# Designing a minibinder against a tick transposon protein

The surface our binder covers is a patch of helices and loops, with exposed hydrophobic side chains and glycines set among serines, threonines and charged groups. It belongs to a protein annotated as Tick transposon, from Caligus rogercresseyi, and the sequence may represent one domain.

Target: MEETREEACSLTAFKAPAFCHQDPKMWFDILEIMFKSNNIKKSGIRFSHATGLLPTDVLCKVSDVISRLGDSDTPYEVLKNAILERSQVTLTARFRSY

Starting binder, 92 residues: SARAEFERLLFEDEELKELFEFAGLSEEQFERLLDLLVQAKESGGYSPESIRAKAAAFIIAETFEGEDSDDEDEREKARRARRGFRARRRLQ

The predicted pose of the binder on its target:
Amino acid sequence: MEETREEACSLTAFKAPAFCHQDPKMWFDILEIMFKSNNIKKSGIRFSHATGLLPTDVLCKVSDVISRLGDSDTPYEVLKNAILERSQVTLTARFRSY
Amino acid sequence: SARAEFERLLFEDEELKELFEFAGLSEEQFERLLDLLVQAKESGGYSPESIRAKAAAFIIAETFEGEDSDDEDEREKARRARRGFRARRRLQ
């Protein structure tokens, strides 16, 4: 009853899938579709959403990068690229398991 | 005691302490950070390094959200925080 008007004005929750360890790039592709659907364009805001959704073990793998992002103009893109770069060792292992 | 451990981390780690001081987080934001860290520890997969990463990410994310605030005072505080971060990085 209360804040029905405010809930409509404060419709900020968006749902994103859980992080996909098997295909991090696909997860980011889906997340970016959700950003566009919700008119989330600024890198800093995308960073805020992404860090809230990422597992702590994934954040740990890029901890050194995160510590340097406070003054970045493109924090989301830097974070994304770091995660994808550090996940490529896993892709090589999958091809070798055949 | 997990909260006390995380409070010590935030003020003993020189990099996190500087991030926290530049960001100027409110008491409410600080309490939310502590709750997140306790929740992360309880959910498993916790390590000291992952907790530091989560704390740094939270502090920095709050600054970016401040830049997007409707409140000019919040925006100016956030821009000031980023200038401090930049000045420190230039010294490497």

Nothing here has been tested at the bench: structures and binding outcomes alike come from a model.

Binder helix 4 lies across target F47, S48, T51, L59 and I66, while helix 5 meets the target loop around G70 and D71. Each candidate makes replacements in the baseline, the best design so far, and is compared with it. Replacement positions always refer to the binder.

## A to L at position 56, A to Q at position 61, R to I at position 89

Computed binding goes down sharply, and the model cannot place the binder reliably. Binder A61 sits against target F47 and S48, where glutamine may not fit, and isoleucine cannot keep binder R89's salt bridge to target D71. Leucine also adds bulk beside target I66.

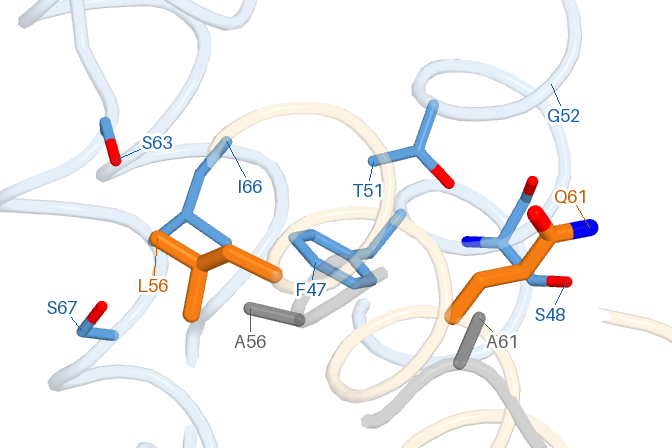
A to Q at position 61 and A to L at position 56, overlaid on the baseline pose near target F47, S48 and I66, with old side chains gray, new ones orange and target residues blue. Only one of the repeated predictions is pictured each time, with dashes for its possible hydrogen bonds; the text goes by what most predictions agree on, which may be fewer bonds.

## E to Y at position 15, A to R at position 61, F to H at position 85

This candidate is far less likely to bind, by the model, and has no dependable pose. It changes the glutamate that hydrogen-bonds to target S67, again enlarges position 61, and puts a more polar ring where phenylalanine covers target G70.

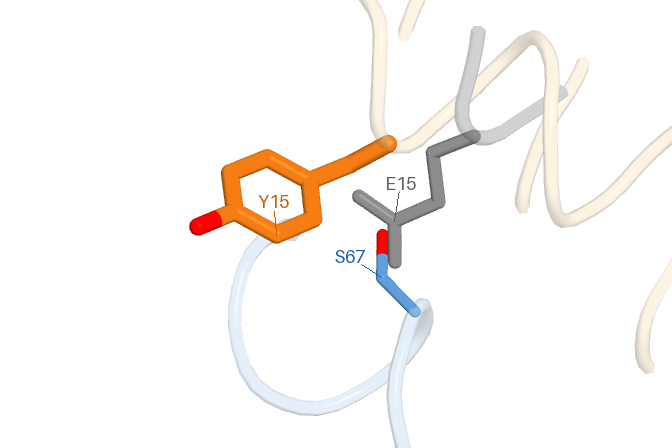
E to Y at position 15, overlaid on the baseline pose beside target S67.

## A to L at position 40, F to Y at position 64

The pair is predicted to bind more tightly and becomes the baseline. Tyrosine keeps phenylalanine's packing on target G44, F47 and P75, adds G70, and hydrogen-bonds to the backbone of L69 and S72. Its hydroxyl plausibly suits a site where hydrophobic surface meets an exposed loop. In helix 3, leucine rests on target T56, which alanine only grazes. Either replacement could contribute.

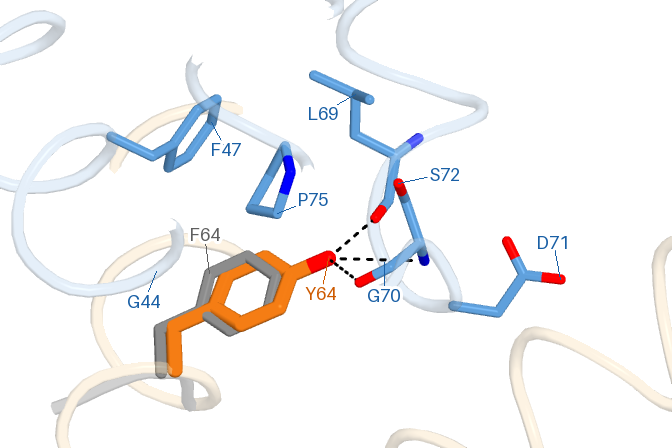
F to Y at position 64, among target G44, F47, L69, S72 and P75.

## K to A at position 54, I to L at position 60

The predicted effect is strongly negative. Leucine keeps isoleucine's contacts with target F47 and I66 but exchanges S67 and G70 for L69, so shape may matter as well as hydrophobicity. Alanine gives up lysine's faint contacts around target T51.

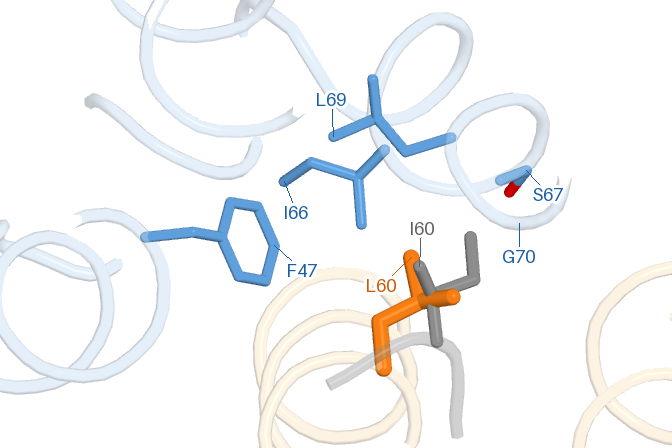
I to L at position 60, with target F47, I66, S67, L69 and G70.

## L to A at position 19, A to L at position 53

Predicted binding is much weaker, with no settled pose. Binder A53 lies against target L59 and C60, perhaps too closely for leucine. Shortening L19 in binder helix 2 also removes bulk near target S67.

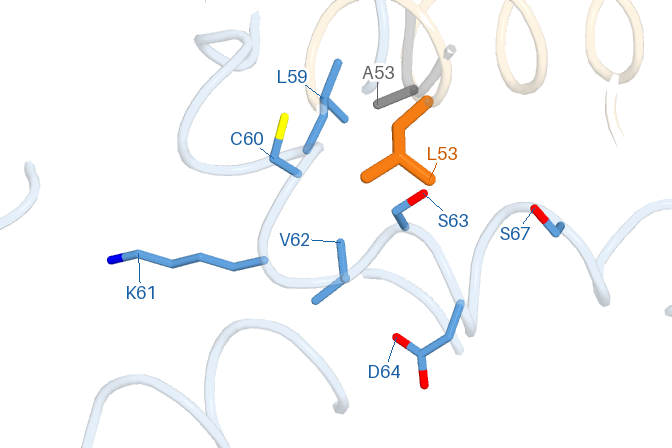
A to L at position 53, overlaid on the baseline pose near target L59, C60 and S63.

## S to D at position 50, A to Y at position 56, E to W at position 65

The model finds binding much less likely and offers no reliable arrangement. Tryptophan displaces a glutamate that hydrogen-bonds to target S48, tyrosine may crowd target I66, and aspartate brings charge near target T56 and C60.

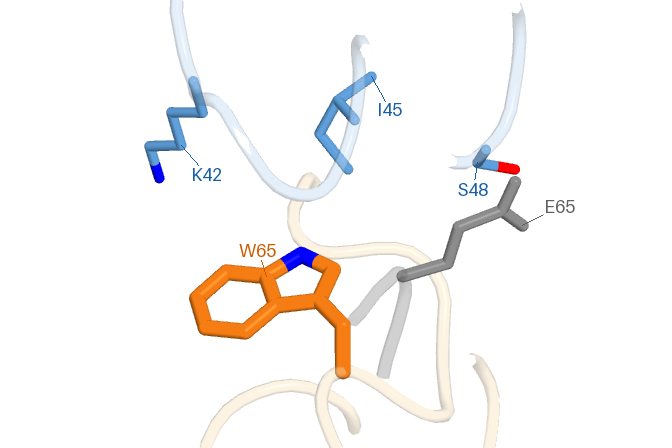
E to W at position 65, overlaid on the baseline pose near target K42, I45 and S48.

## G to E at position 45, I to V at position 51

Computed binding goes up, and both replacements are carried forward. The loop glycine has no lasting target contact, whereas glutamate reaches target T56, packing on it and forming a hydrogen bond. That is a plausible source of the gain, although valine, which stays off the target as isoleucine does, could help indirectly.

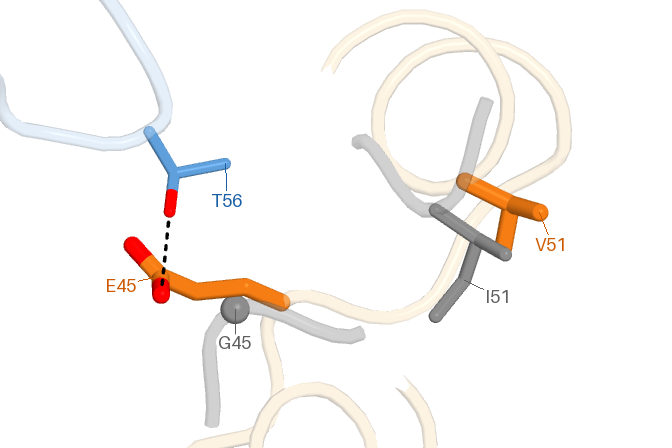
G to E at position 45 and I to V at position 51, with target T56.

## I to L at position 60, Y to R at position 64

This pair is predicted to bind far more weakly, and its placement is uncertain. Both positions are central. Arginine probably cannot reproduce tyrosine's fit against target G44, G70 and P75, and leucine reshapes the side chain facing target F47 and I66.

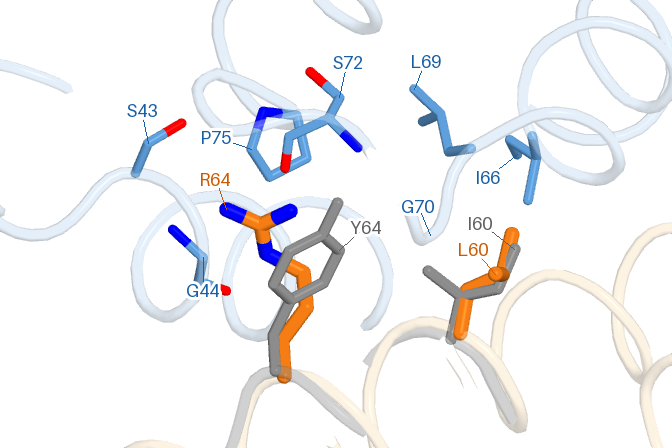
Y to R at position 64 and I to L at position 60, overlaid on the baseline pose near target G44, I66, G70 and P75.

## A to H at position 56, R to K at position 82, R to K at position 86

Here the predicted effect is negative. Histidine presses on target S67, which alanine only brushes. Both lysines still pack on target D71, but position 82 gains target G70 while losing its salt bridge to D73 and hydrogen bond to the S72 backbone. Binder E45 also leaves target T56.

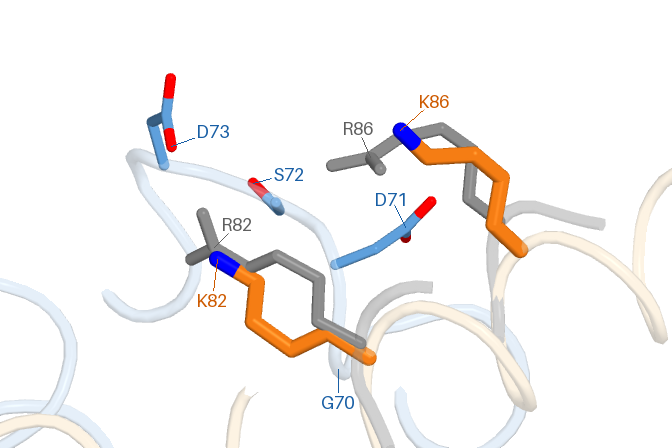
R to K at positions 82 and 86, beside target G70, D71, S72 and D73.

## A to H at position 56, K to R at position 77

Computed binding falls steeply. Neither residue at position 77, in helix 5, holds a target contact. Histidine again meets target S67 while binder E45 stops packing on target T56, suggesting that the ring shifts the binder.

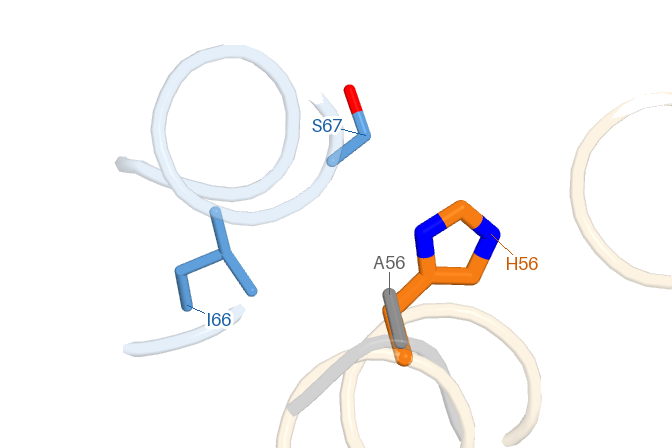
A to H at position 56, beside target I66 and S67.

## R to M at position 52, I to F at position 60

By the model, this candidate is far less likely to bind, and no trustworthy pose emerges. Phenylalanine may be too broad for isoleucine's place among target F47, I66 and L69. Methionine removes a charged group near target S63 and S67.

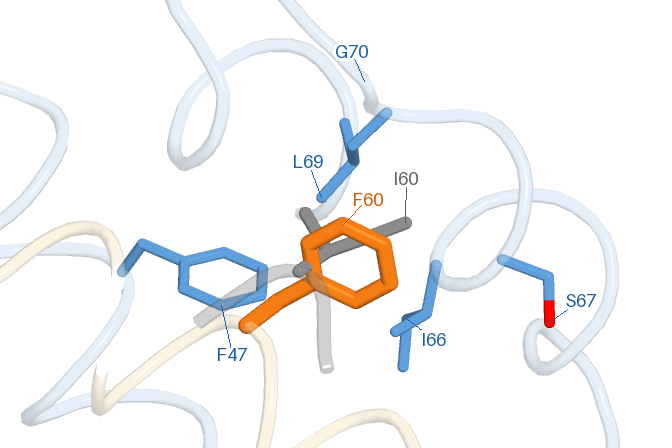
I to F at position 60, with target F47, I66, L69 and G70.

## E to K at position 45, I to T at position 60

The predicted loss of binding is large, leaving the pose unresolved. Threonine branches like isoleucine but is smaller and polar, a likely mismatch for target F47 and I66. Lysine reverses the charge of the residue that hydrogen-bonds to target T56.

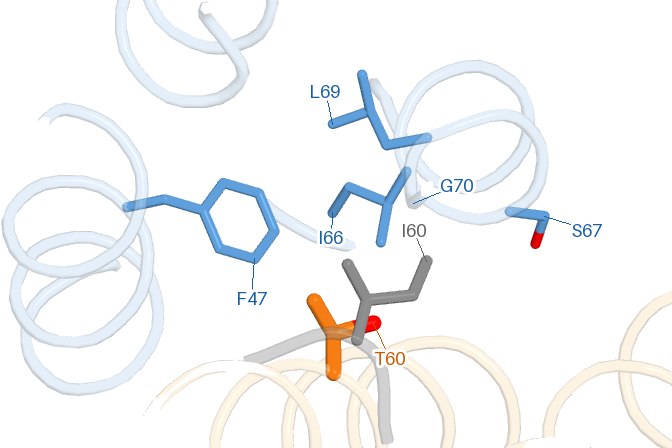
I to T at position 60, overlaid on the baseline pose near target F47, I66 and L69.

## T to V at position 63, R to K at position 82, R to K at position 86

This combination is predicted to bind more tightly and becomes the baseline. The lysines behave as before, packing on target D71 while position 82 gives up its bonds to target S72 and D73. Neither threonine nor valine at position 63, in helix 4, keeps a target contact, so contacts do not explain the gain. Since the lysines are acceptable here, histidine is the likelier culprit in their earlier appearance.

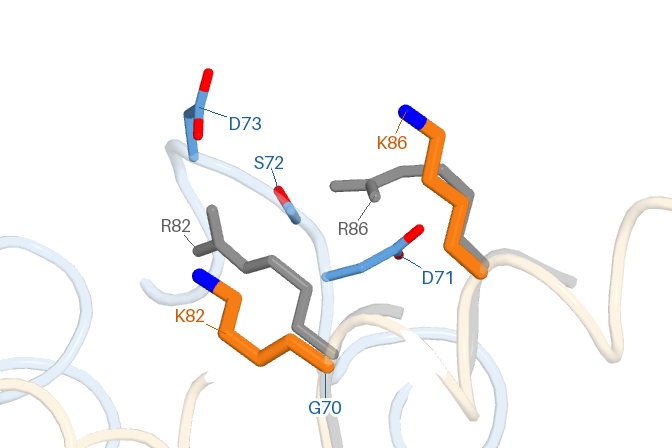
R to K at positions 82 and 86, with target G70, D71, S72 and D73.

## L to E at position 36, A to H at position 56

Computed binding drops a long way. Histidine settles against target S67, while binder L19 and R52 lose their contacts with that serine. Position 36 stays off the target, though a charge there could unsettle helix 3.

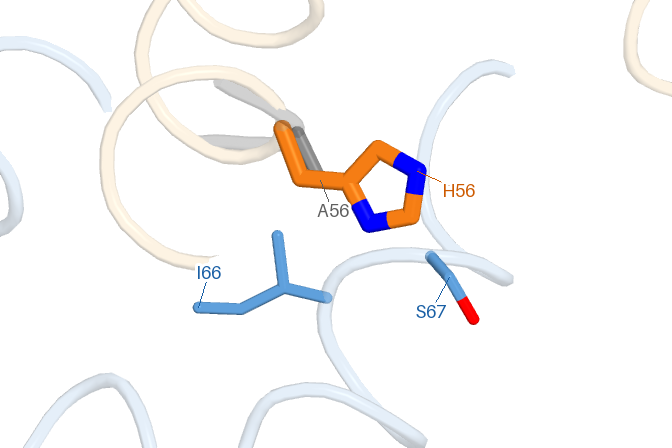
A to H at position 56, near target I66 and S67.

## S to G at position 50, K to I at position 54, R to H at position 89

A much weaker interaction is predicted. Histidine keeps the hydrogen bond to the target R68 backbone but trades arginine's salt bridge with target D71 for a hydrogen bond. Isoleucine loses lysine's packing on target L59, and glycine may loosen helix 4.

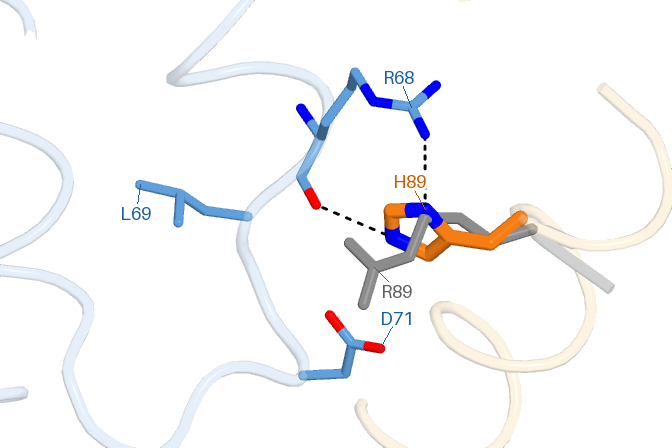
R to H at position 89, with target R68, L69 and D71.

## E to T at position 15, P to E at position 48, A to H at position 56

The effect on predicted binding is large and negative. Histidine packs on target I66 and S67, but binder L19 leaves that serine and binder E45 leaves target T56. Threonine loses glutamate's faint contact with target S67 and R68, and position 48 remains off the interface.

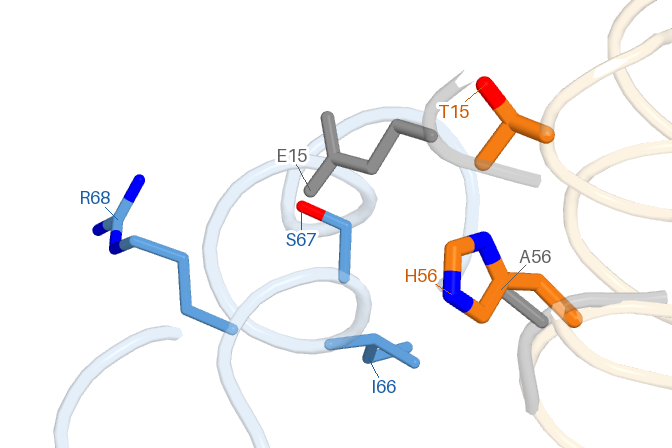
A to H at position 56 and E to T at position 15, near target I66, S67 and R68.

## A to Y at position 56, A to W at position 61

Binding becomes far less likely, by the model, which finds no convincing pose. Large rings replace methyl groups facing target I66 and target F47 and S48, and may hold helix 4 away from the surface.

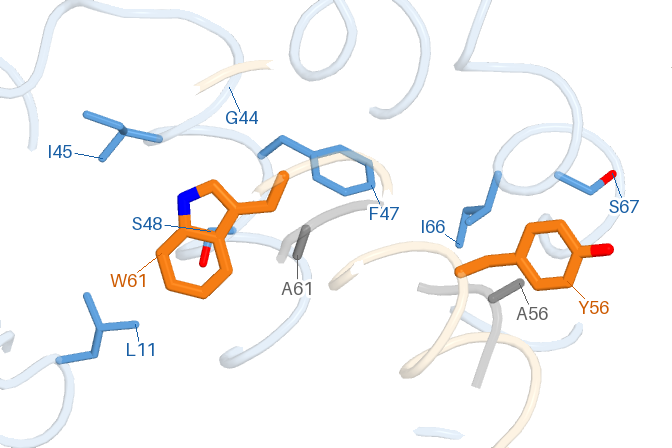
A to W at position 61 and A to Y at position 56, overlaid on the baseline pose near target F47, S48 and I66.

## A to L at position 2, A to H at position 56

This candidate is predicted to bind more weakly. Position 2, in helix 1, makes no lasting target contact either way, so suspicion falls on histidine, which packs on target S67 as binder R52 loses its hydrogen bond there.

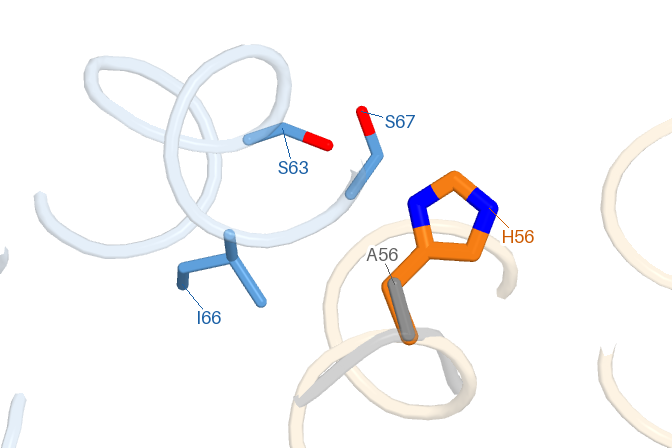
A to H at position 56, with target S63, I66 and S67.

## The resulting design

The best design carries L40, E45, V51, V63, Y64, K82 and K86. It is predicted to bind much more tightly than the start, with a confidently modelled interface.

Final binder: SARAEFERLLFEDEELKELFEFAGLSEEQFERLLDLLVQLKESGEYSPESVRAKAAAFIIAEVYEGEDSDDEDEREKARRAKRGFKARRRLQ

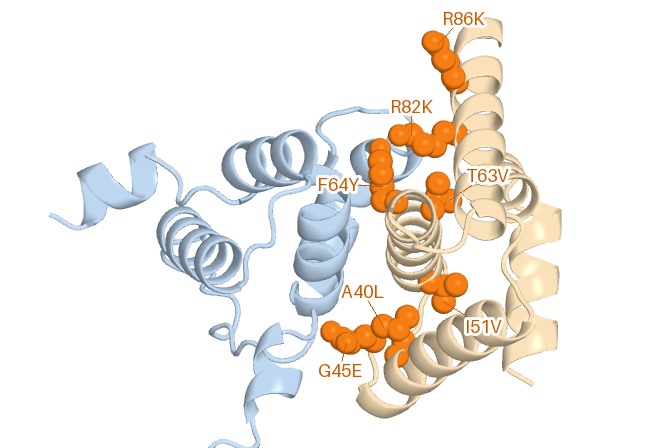
The final complex, with the target pale blue, the binder pale orange and side chains that differ from the start as orange spheres.

## What this target wants

Because replacements come in groups, preferences at single positions are inferences. The predictions favor a close-fitting helix 4, with isoleucine at position 60 against target F47 and I66, and tyrosine at position 64 covering target G44 and P75 while bonding to the loop backbone. Alanines at positions 53, 56, 57 and 61 appear to let that helix sit close.

Around this center, the favored binder sets L40 and E45 against target T56, R52 against target S67, E65 against target S48 and D68 against target K42. In helix 5, binder F85 covers target G70, R89 pairs with target D71, and lysines serve at positions 82 and 86.

The predictions argue against enlarging positions 53, 56 or 61, exchanging isoleucine at position 60 even for leucine, or giving up arginine at position 89. Histidine at position 56 gives the broader lesson: it adds a contact, yet every candidate carrying it is predicted to bind more weakly.